Notebook: a nanobody against a Thermoprotei nucleotidyl transferase domain

The target is a polymerase nucleotidyl transferase domain-containing protein from Thermoprotei, and the binder is a nanobody of 116 residues. Every structure and every effect below is computed by judging modelled interfaces; nothing has been measured at the bench. Both chains are numbered sequentially from their first residue, so binder numbers do not follow an antibody numbering scheme.

Target sequence: MMRGVNAGSLWNGTPAMKIIEKFIEEVRDKGVTIKALILIGSRARGDWKPWSDIDLLVVVDKDEDKYKIPVGIIDARPYTISELLEGIEKCEVEIIEAFEYGKVILDDGTWAEMRSRYAEVKKKYGIERYRGGWRIRNRA

Starting nanobody: EVQLVESGGGLVQAGGSLRLFCAASGFTVRDYMMAWLRQAPGKRREWVALIFEGGDLQYADSVKDRFTISRDNAKNTVSLQMNSLKPEDTAIYFCARMDLGLVDLWGQGTQVTVSS

In silico complex, binder last:
């Protein structure tokens, strides 16, 4: 079920969610199962401009599905579940941003499960906001 | 047959200029949103310049004021003038046709290499 998300508008006033809905349709038409779809970047944070990219994190089921993702003004960043878990464990900035500021558009339960894992990692390593970036306090 | 064919790529010194061309066949470029995208080594493909059906233009921040997209409806072509080139502009550049912001037709790409 797609959640109502305010992703702002484009240069011509079109809601960015209209483009995202077309993206979802095209991905599904190629037989790709979307495990989660997360709005990230400026449109998730709320500091977007009409010309800003539409940044999405896309969790897919199979590695081969990563190569079936449409391209355009959407900057889609595909992850398998194992890649997402690895990114969580490595405290990758893109993954941190997705859990901290991301807005969930679709989730079959995968993102919720990974959010629990992220919370454990965040506590374990002391991940915190620092001077416009992130700091890891307990890594060493 | 519907296709896009890019040309004009090559090696250029930093600070130099290069002009890319995209010839369209099987459809009229004026009727579509057209774009130039690029893919640098190890990076995802990103749009850099857009021209809308009505003629409005949009540029990525990284190329704003340096790149100019234009359309020649008589020749059915789209061009990208690239000035003040930097090493980080090194990429394969693709001409693309878009429908509602998603690419539905790609060119083969043309390599641009900017040496320091």
């Amino acid at each position: 079920m797609m959640r109502g998300v305010n992703a702002g508008s484009l240069w011509n006033g079109t809601p960015a969610m209209k483009i995202i809905e077309k993206f979802i349709e095209e991905v599904r038409d190629k037989g790709v199962t979307i495990k989660a779809l997360i709005l990230i970047g400026s449109r998730a944070r709320g500091d977007w401009k009409p010309w800003s990219d539409i940044d999405l994190l896309v969790v897919v089921d199979k590695d081969e599905d990563k190569y079936k993702i449409p391209v355009g003004i959407i900057d889609a960043r595909p992850y398998t579940i194992s890649e997402l878990l690895e990114g969580i464990e490595k405290c990758e900035v893109e993954i941190i941003e997705a859990f901290e500021y991301g807005k969930v558009i679709l989730d079959d339960g995968t993102w919720a499960e990974m959010r629990s894992r992220y919370a454990e990692v965040k506590k374990k390593y002391g991940i915190e906001r620092y001077r416009g970036g992130w700091r890891i306090r307990n890594r060493a | 047959e519907v296709q896009l064919v890019e040309s004009g790529g090559g090696l250029v010194q930093a600070g130099g200029s290069l002009r890319l061309f995209c010839a369209a066949s099987g459809f009229t470029v004026r009727d579509y949103m057209m774009a130039w995208l690029r893919q640098a080594p190890g990076k995802r493909r990103e749009w850099v310049a857009l021209i809308f059906e009505g003629g409005d233009l949009q540029y990525a921040d990284s190329v704003k004021d340096r790149f100019t997209i234009s359309r020649d409806n008589a020749k059915n072509t789209v061009s990208l003038q690239m000035n003040s080139l930097k090493p980080e502009d090194t990429a394969i550049y693709f001409c693309a046709r878009m429908d509602l912001g998603l690419v539905d037709l790609w060119g083969q790409g043309t390599q641009v290499t900017v040496s320091s």

The starting design rests on a patch made of a target helix (Lys18, Ile19, Lys22, Phe23), nearby strand residues (Ile74, Asp75, Arg77) and loops containing Trp11, Trp51, Val71, Gly72 and Ile73. Binder CDR3 supplies much of the contact. Its Asp99 forms a salt bridge with target Lys22, Leu100 and Leu102 pack against the helix, and the backbones of Gly101 and Val103 hydrogen-bond to the backbones of target Ile73 and Val71. Met98 packs against Gly72 and Ile73. From CDR2, Phe52 lies on target Trp11 and Gln58 on Trp51. In the framework, Arg44 forms a salt bridge with target Asp75 while sitting close to the like charge of Arg77, Trp47 hydrogen-bonds to Asp53 and packs on Ile73, and Trp106 packs on Val71. This design is the first reference.

1. Trial 1 makes the edit p.Phe52Asp in CDR2. The edited design is predicted to bind much more tightly than the reference, and it becomes the new reference. Phe52 packs its aromatic ring on target Trp11; Asp52 gives up that packing and hydrogen-bonds to the same residue. Around it, binder Leu50 and Gln58 now pack on Trp11 and Asp99 packs on Lys22, while Gln58 leaves Trp51. A plausible reason is that a small, polar side chain engages Trp11 while leaving room for its neighbors to reach it.

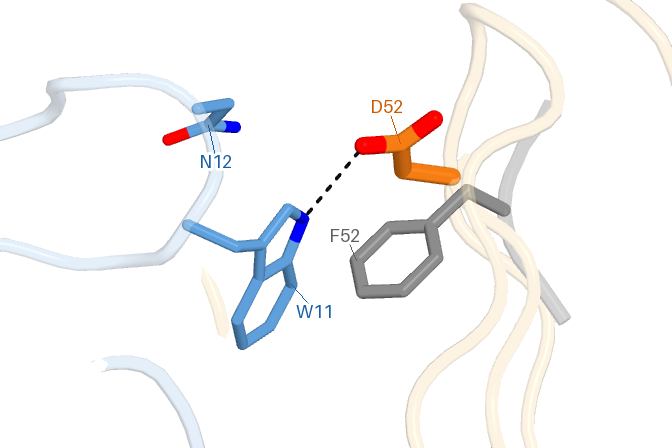
Close-up of p.Phe52Asp, with the old side chain in gray, the new one in orange and target Trp11 and Asn12 in blue. The close-ups each come from a single predicted structure, whose polar contacts are dashed; the text counts only contacts that most of the models share.

2. Trial 2 turns to CDR3 with p.Gly101Leu. This version is predicted to bind much more weakly than the reference, which stays in place. Gly101 has no side chain, and its recorded contact is a backbone-to-backbone hydrogen bond with target Ile73. With Leu101 the model finds no placement that can be trusted, so there are no new contacts to compare. The edit adds nonpolar bulk where there was none, but the contacts do not show why that fares so badly.

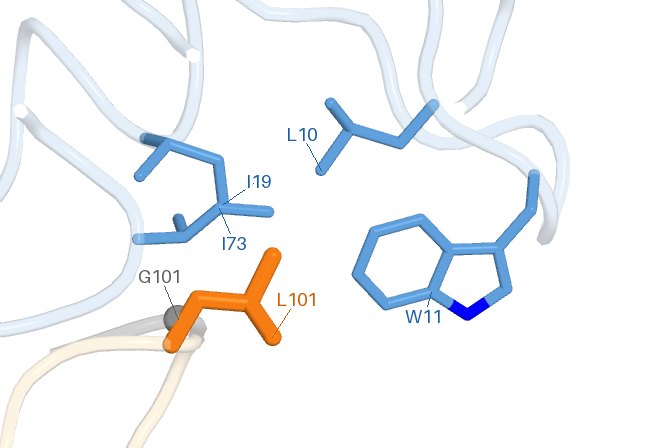
Close-up of p.Gly101Leu, with target Leu10, Trp11, Ile19 and Ile73 drawn.

3. Trial 3 returns to CDR2 with p.Asp52Leu. It is predicted to bind more weakly, and the reference is kept. Asp52 hydrogen-bonds to target Trp11, whereas Leu52 can only pack on it. Binder Asp99 also loses its packing on Lys22. As in Trial 1, a nonpolar side chain at 52 touches Trp11 yet is predicted to do less well than Asp, which suggests that polar contact is worth more here than greasy contact.

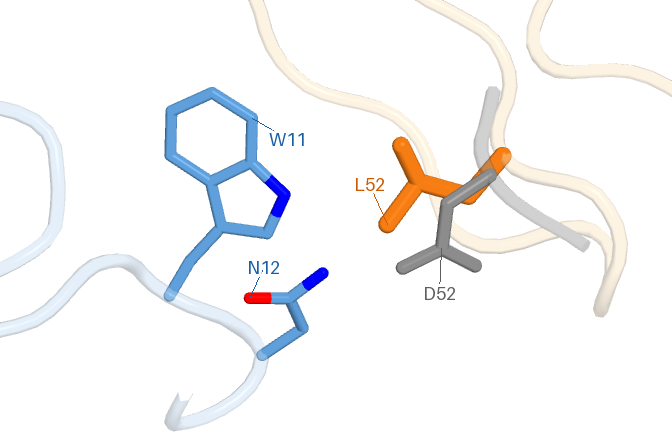
Close-up of p.Asp52Leu, with target Trp11 and Asn12 drawn.

4. Trial 4 makes p.Gln58Asn, also in CDR2. The outcome is weaker predicted binding, so the reference does not change. Gln58 packs on target Trp11; Asn58 packs on both Trp11 and Trp51. The added contact does not explain the loss. Asn carries the same amide group on a shorter side chain, so reach may matter at this position, though that is only an inference.

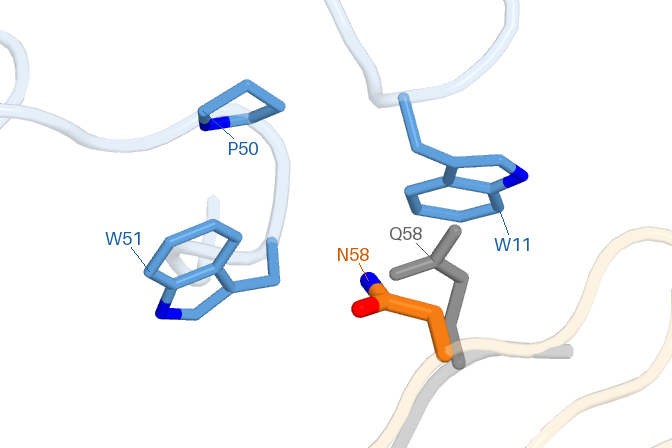
Close-up of p.Gln58Asn, with target Trp11, Pro50 and Trp51 drawn.

5. Trial 5 makes p.Leu102Arg in CDR3. Relative to the reference, which is retained, the variant is predicted to bind much more weakly. Leu102 packs on target Lys22, Phe23 and Ile74. Once Arg replaces it, the modelled complex is too uncertain to read contacts from. The likely problem is charge: Arg puts a positive group where a nonpolar one sat, close to the positive Lys22.

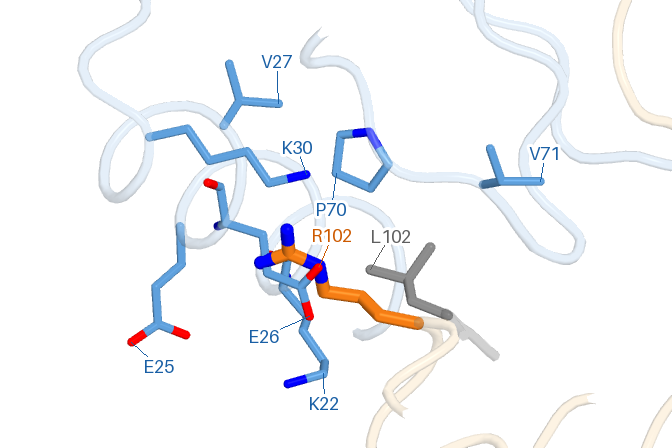
Close-up of p.Leu102Arg, the variant laid onto the earlier design's pose, with target Lys22, Glu25, Glu26, Val27, Lys30, Pro70 and Val71 drawn.

6. Trial 6 comes back to position 58 with p.Gln58Phe. The reference holds, because this design is predicted to bind much more weakly. Gln58 packs on target Trp11, and an aromatic ring might seem a natural partner for a tryptophan. Instead, the model with Phe58 gives no dependable pose. Phe is bulkier than Gln and lacks its amide, and either difference could contribute.

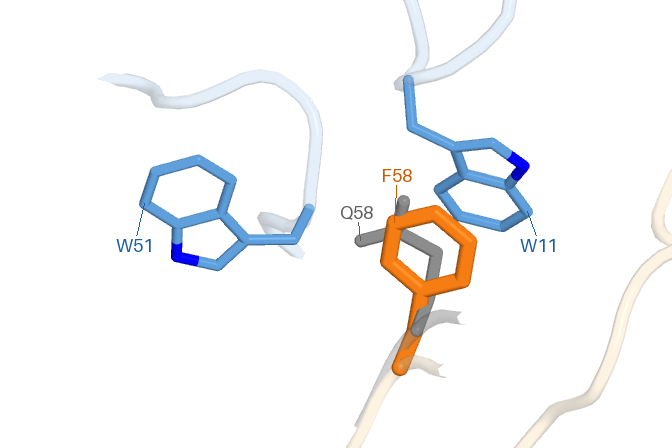
Close-up of p.Gln58Phe, with target Trp11 and Trp51 drawn.

7. Trial 7 makes p.Val103Arg, near the end of CDR3. Predicted binding is much weaker, and the reference remains as it was. The backbone of Val103 hydrogen-bonds to the backbone of target Val71. Arg103 has a backbone too, yet no reliable arrangement of the two proteins emerges. A long, charged side chain beside nonpolar Val71 is a reasonable suspect.

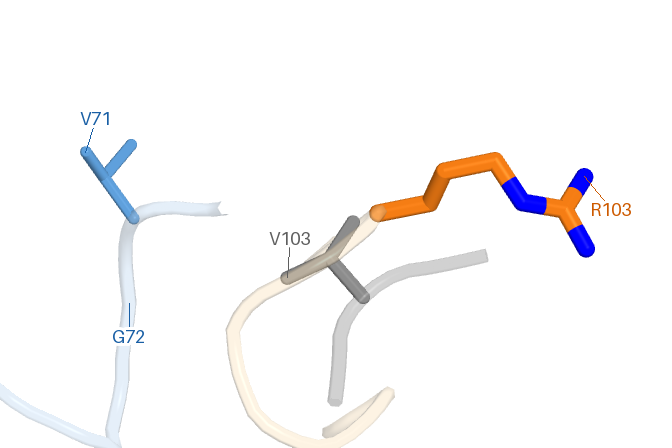
Close-up of p.Val103Arg, with target Val71 and Gly72 drawn.

8. Trial 8 tests the same position with p.Val103Ser. Again the design is predicted to bind much more weakly, and the reference carries on. Ser is small and uncharged, so neither bulk nor charge can account for this result, but the modelled pose is once more unreliable and the Val71 backbone pairing cannot be confirmed. What Ser and Arg share is polarity in place of a nonpolar side chain, which suggests that this spot beside Val71 favors a nonpolar residue.

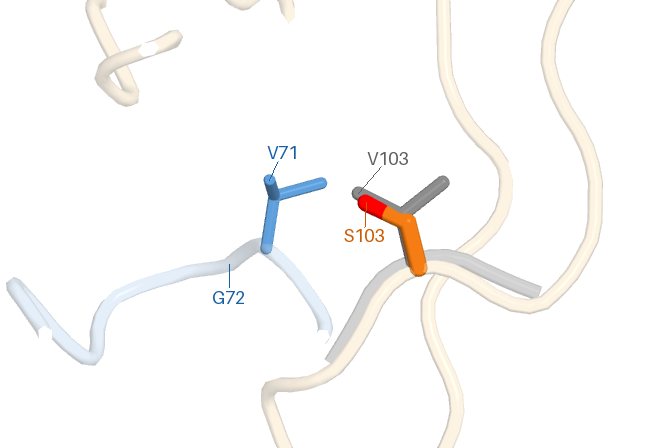
Close-up of p.Val103Ser, with target Val71 and Gly72 drawn.

9. Trial 9 makes p.Gly101Asp. The edited nanobody is predicted to bind much more weakly than the reference, which is unchanged. Gly101 offers its backbone hydrogen bond to target Ile73; with Asp101 the model does not commit to a pose. A negative charge next to nonpolar Ile73 may count against the edit, but nonpolar Leu fared just as poorly here in Trial 2, so charge cannot be the whole story.

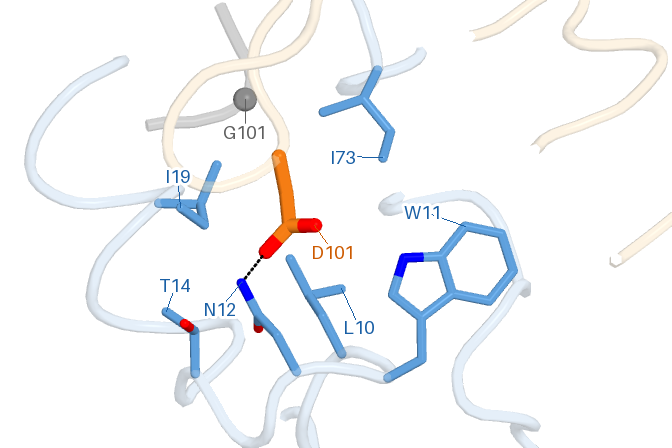
Close-up of p.Gly101Asp, with target Leu10, Trp11, Asn12, Thr14, Ile19 and Ile73 drawn.

10. Trial 10 makes p.Leu102Ala. Predicted binding drops sharply to much weaker, and the reference stands. Leu102 packs on target Lys22, Phe23 and Ile74, and Ala keeps the nonpolar character but removes most of the side chain. No pose comes out with confidence. Together with the Arg result in Trial 5, this suggests that position 102 needs a side chain that is both nonpolar and large enough to fill the space.

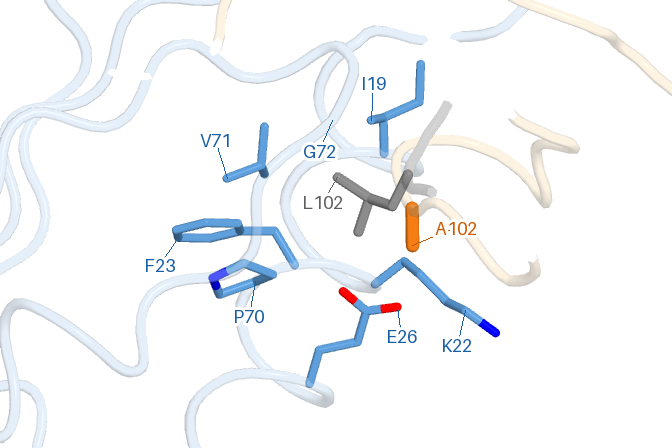
Close-up of p.Leu102Ala, with target Ile19, Lys22, Phe23, Glu26, Pro70, Val71 and Gly72 drawn.

11. Trial 11 makes p.Met98Phe, at the start of the CDR3 contacts. It is predicted to bind much more weakly, so the reference is not replaced. Met98 packs its flexible, nonpolar side chain on target Gly72 and Ile73. Phe98 is nonpolar as well, but the complex cannot be modelled with any certainty. The stiffer aromatic ring may fit less easily than Met, an inference that rests on this one substitution.

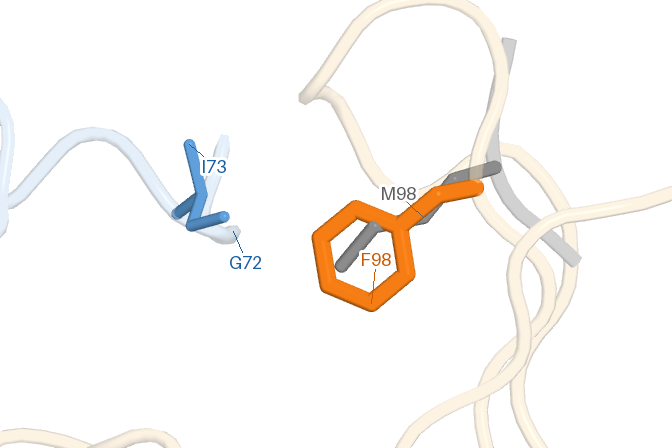
Close-up of p.Met98Phe, with target Gly72 and Ile73 drawn.

12. Trial 12 makes p.Asp52Thr. The result is weaker predicted binding, and the reference keeps its Asp52. The hydrogen bond from Asp52 to target Trp11 disappears, and Thr52 makes only slight contact with that residue. Thr is polar but uncharged, so polarity alone does not seem to be enough at 52; the carboxylate of Asp appears to suit Trp11 better.

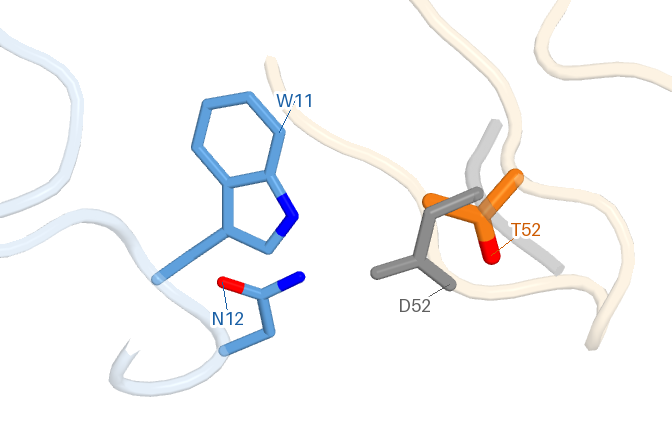
Close-up of p.Asp52Thr, with target Trp11 and Asn12 drawn.

13. Trial 13 makes p.Leu100Tyr in CDR3. This design is predicted to bind more weakly than the reference, which is kept. Leu100 packs on target Lys18, Ile19 and Lys22, but Tyr100 reaches only Lys22. Neighboring Asp99 loses both its packing on Lys22 and its salt bridge with it. The loss of an opposite-charge pairing, along with some packing, fits the weaker prediction.

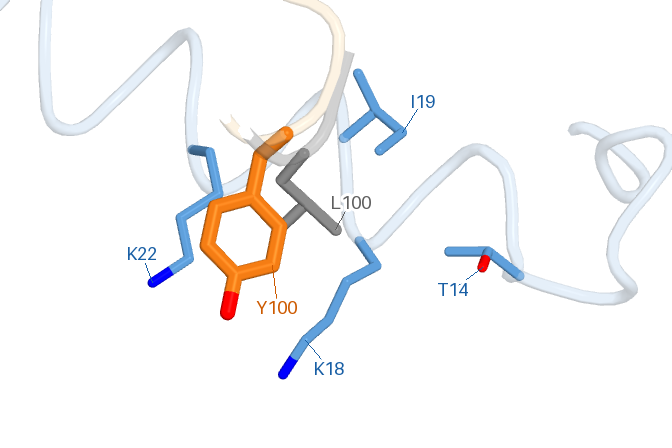
Close-up of p.Leu100Tyr, with target Thr14, Lys18, Ile19 and Lys22 drawn.

14. Trial 14 makes p.Leu50Ile in CDR2. The variant is predicted to bind more tightly and takes over as the reference. Leu50 packs on target Trp11; Ile50 packs on Trp11 and Ile73. In exchange, binder Trp47 and Met98 lose their packing on Ile73. Leu and Ile are equally greasy and equal in size, so the difference probably lies in shape, but this trade of contacts does not clearly explain the gain.

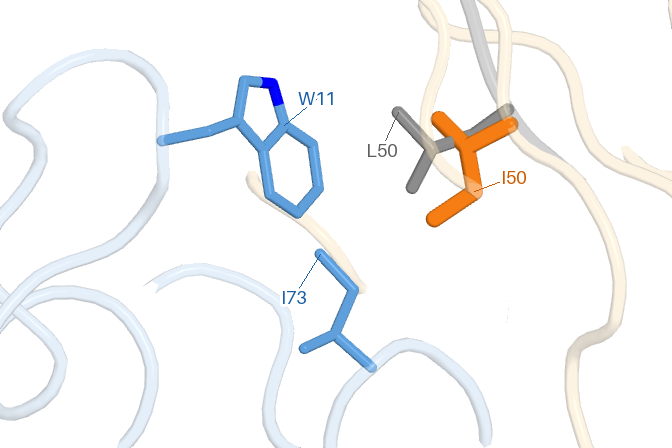
Close-up of p.Leu50Ile, with target Trp11 and Ile73 drawn.

15. Trial 15 makes p.Gln58Met against the Ile50 reference. Binding is predicted to be weaker, and that reference continues. Met58 packs on target Trp11 and Trp51, where Gln58 packs on Trp11 alone. Elsewhere, Ile50 loses its contact with Ile73 and binder Asp61 loses a hydrogen bond to Trp51. Met is similar in length to Gln but has no amide, so a polar end seems to be useful here as well as reach.

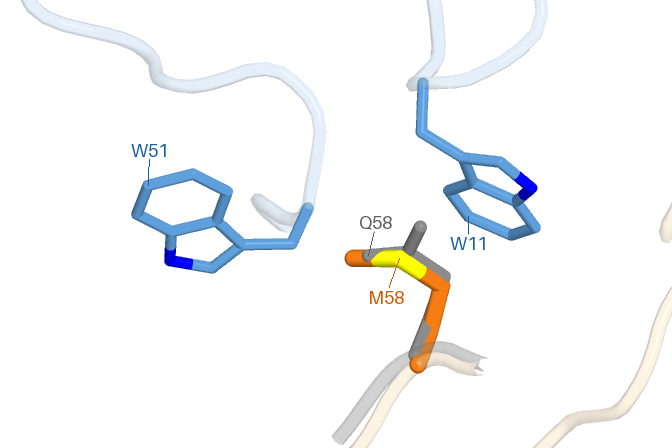
Close-up of p.Gln58Met, with target Trp11 and Trp51 drawn.

16. Trial 16 makes p.Gly101Phe, still with Ile50 in place. The design is predicted to bind more tightly and becomes the reference. Phe101 keeps the backbone hydrogen bond with target Ile73 and adds packing on Leu10, Trp11, Asn12, Thr14, Ile19 and Ile73. Binder Trp47 gains packing on Trp11, Trp51 and Ile73, while Ile50 loses Ile73 and Asp52 loses its hydrogen bond to Trp11. The broad aromatic contact probably outweighs those losses. Leu and Asp failed here when residue 50 was still Leu, so the comparison between side chains is not a clean one.

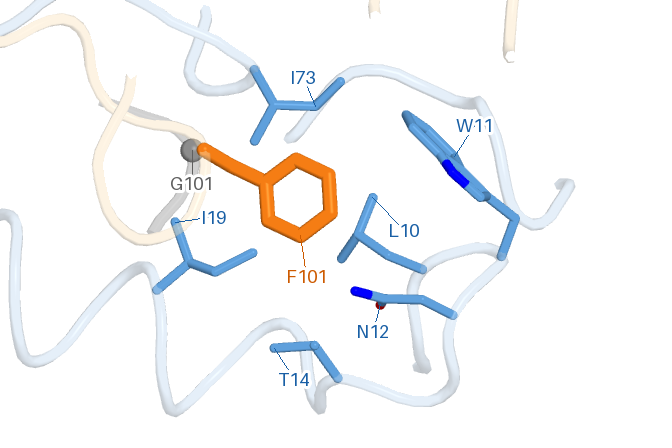
Close-up of p.Gly101Phe, with target Leu10, Trp11, Asn12, Thr14, Ile19 and Ile73 drawn.

17. Trial 17 makes p.Leu100Tyr again, now beside Phe101. It is predicted to bind more weakly, and the reference stays. This time Tyr100 keeps the Leu100 contacts with target Lys18, Ile19 and Lys22 and adds Thr14. More contact does not bring a better prediction, and the contacts do not say why. Leu is preferred to Tyr in both settings.

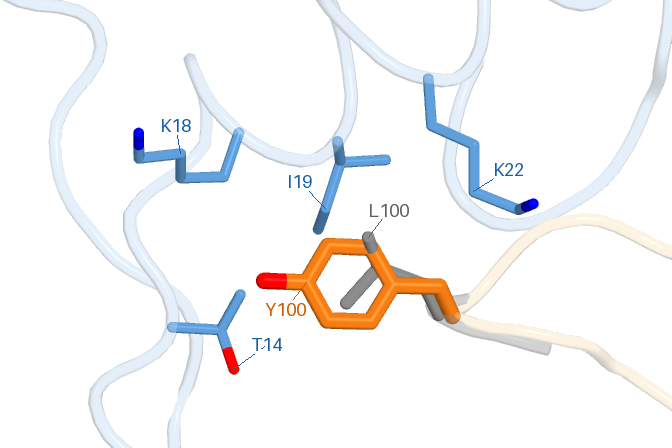
Close-up of p.Leu100Tyr beside Phe101, with target Thr14, Lys18, Ile19 and Lys22 drawn.

The overall best is the reference set in Trial 16, which carries p.Leu50Ile + p.Phe52Asp + p.Gly101Phe. It is predicted to bind much more tightly than the starting design, and its modelled interface is confident.

Final nanobody: EVQLVESGGGLVQAGGSLRLFCAASGFTVRDYMMAWLRQAPGKRREWVAIIDEGGDLQYADSVKDRFTISRDNAKNTVSLQMNSLKPEDTAIYFCARMDLFLVDLWGQGTQVTVSS

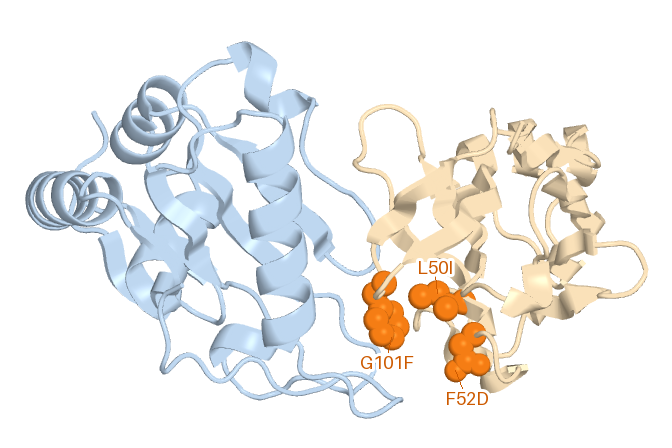
The whole final complex, with the target in pale blue, the binder in pale orange and the side chains at positions 50, 52 and 101 that differ from the start shown as orange spheres.

What this target wants from a binder, as far as these predictions go, is a mostly nonpolar CDR3 laid between the Lys18 to Phe23 helix face and the Val71 to Ile74 stretch. At binder position 102 they favor a large nonpolar side chain: Leu holds, while Ala and Arg fail. At 103 they favor Val over Ser or Arg, beside target Val71. Leu at 100 is preferred to Tyr, and Met at 98 to Phe. Position 101 accepts Phe, which spreads over Trp11, Ile19 and their neighbors, but not Leu or Asp in the earlier background; whether Ile50 helps Phe101 succeed is untested.

Around target Trp11 and Trp51, the predictions favor restraint over added grease. Asp at 52 is preferred to Phe, Leu and Thr, although its hydrogen bond to Trp11 is absent from the final model, so that bond cannot be the full explanation. Gln at 58 is preferred to Asn, Met and Phe, which points to both length and an amide. Ile at 50 is favored over Leu, for reasons that remain unclear.

Charge pairing also features in the final model: binder Asp99 with target Lys22, and Arg44 with Asp75, though Arg44 also sits near the like charge of Arg77. Trp47, Asp61 and Trp106 add framework contacts. None of these five residues was varied, so their importance is inferred from contacts alone. The predictions advise against putting charge at 101, 102 or 103, trimming Leu102, or assuming that more contacts mean tighter binding: Asn58, Met58 and the second Tyr100 all gained contacts and were still predicted to bind more weakly.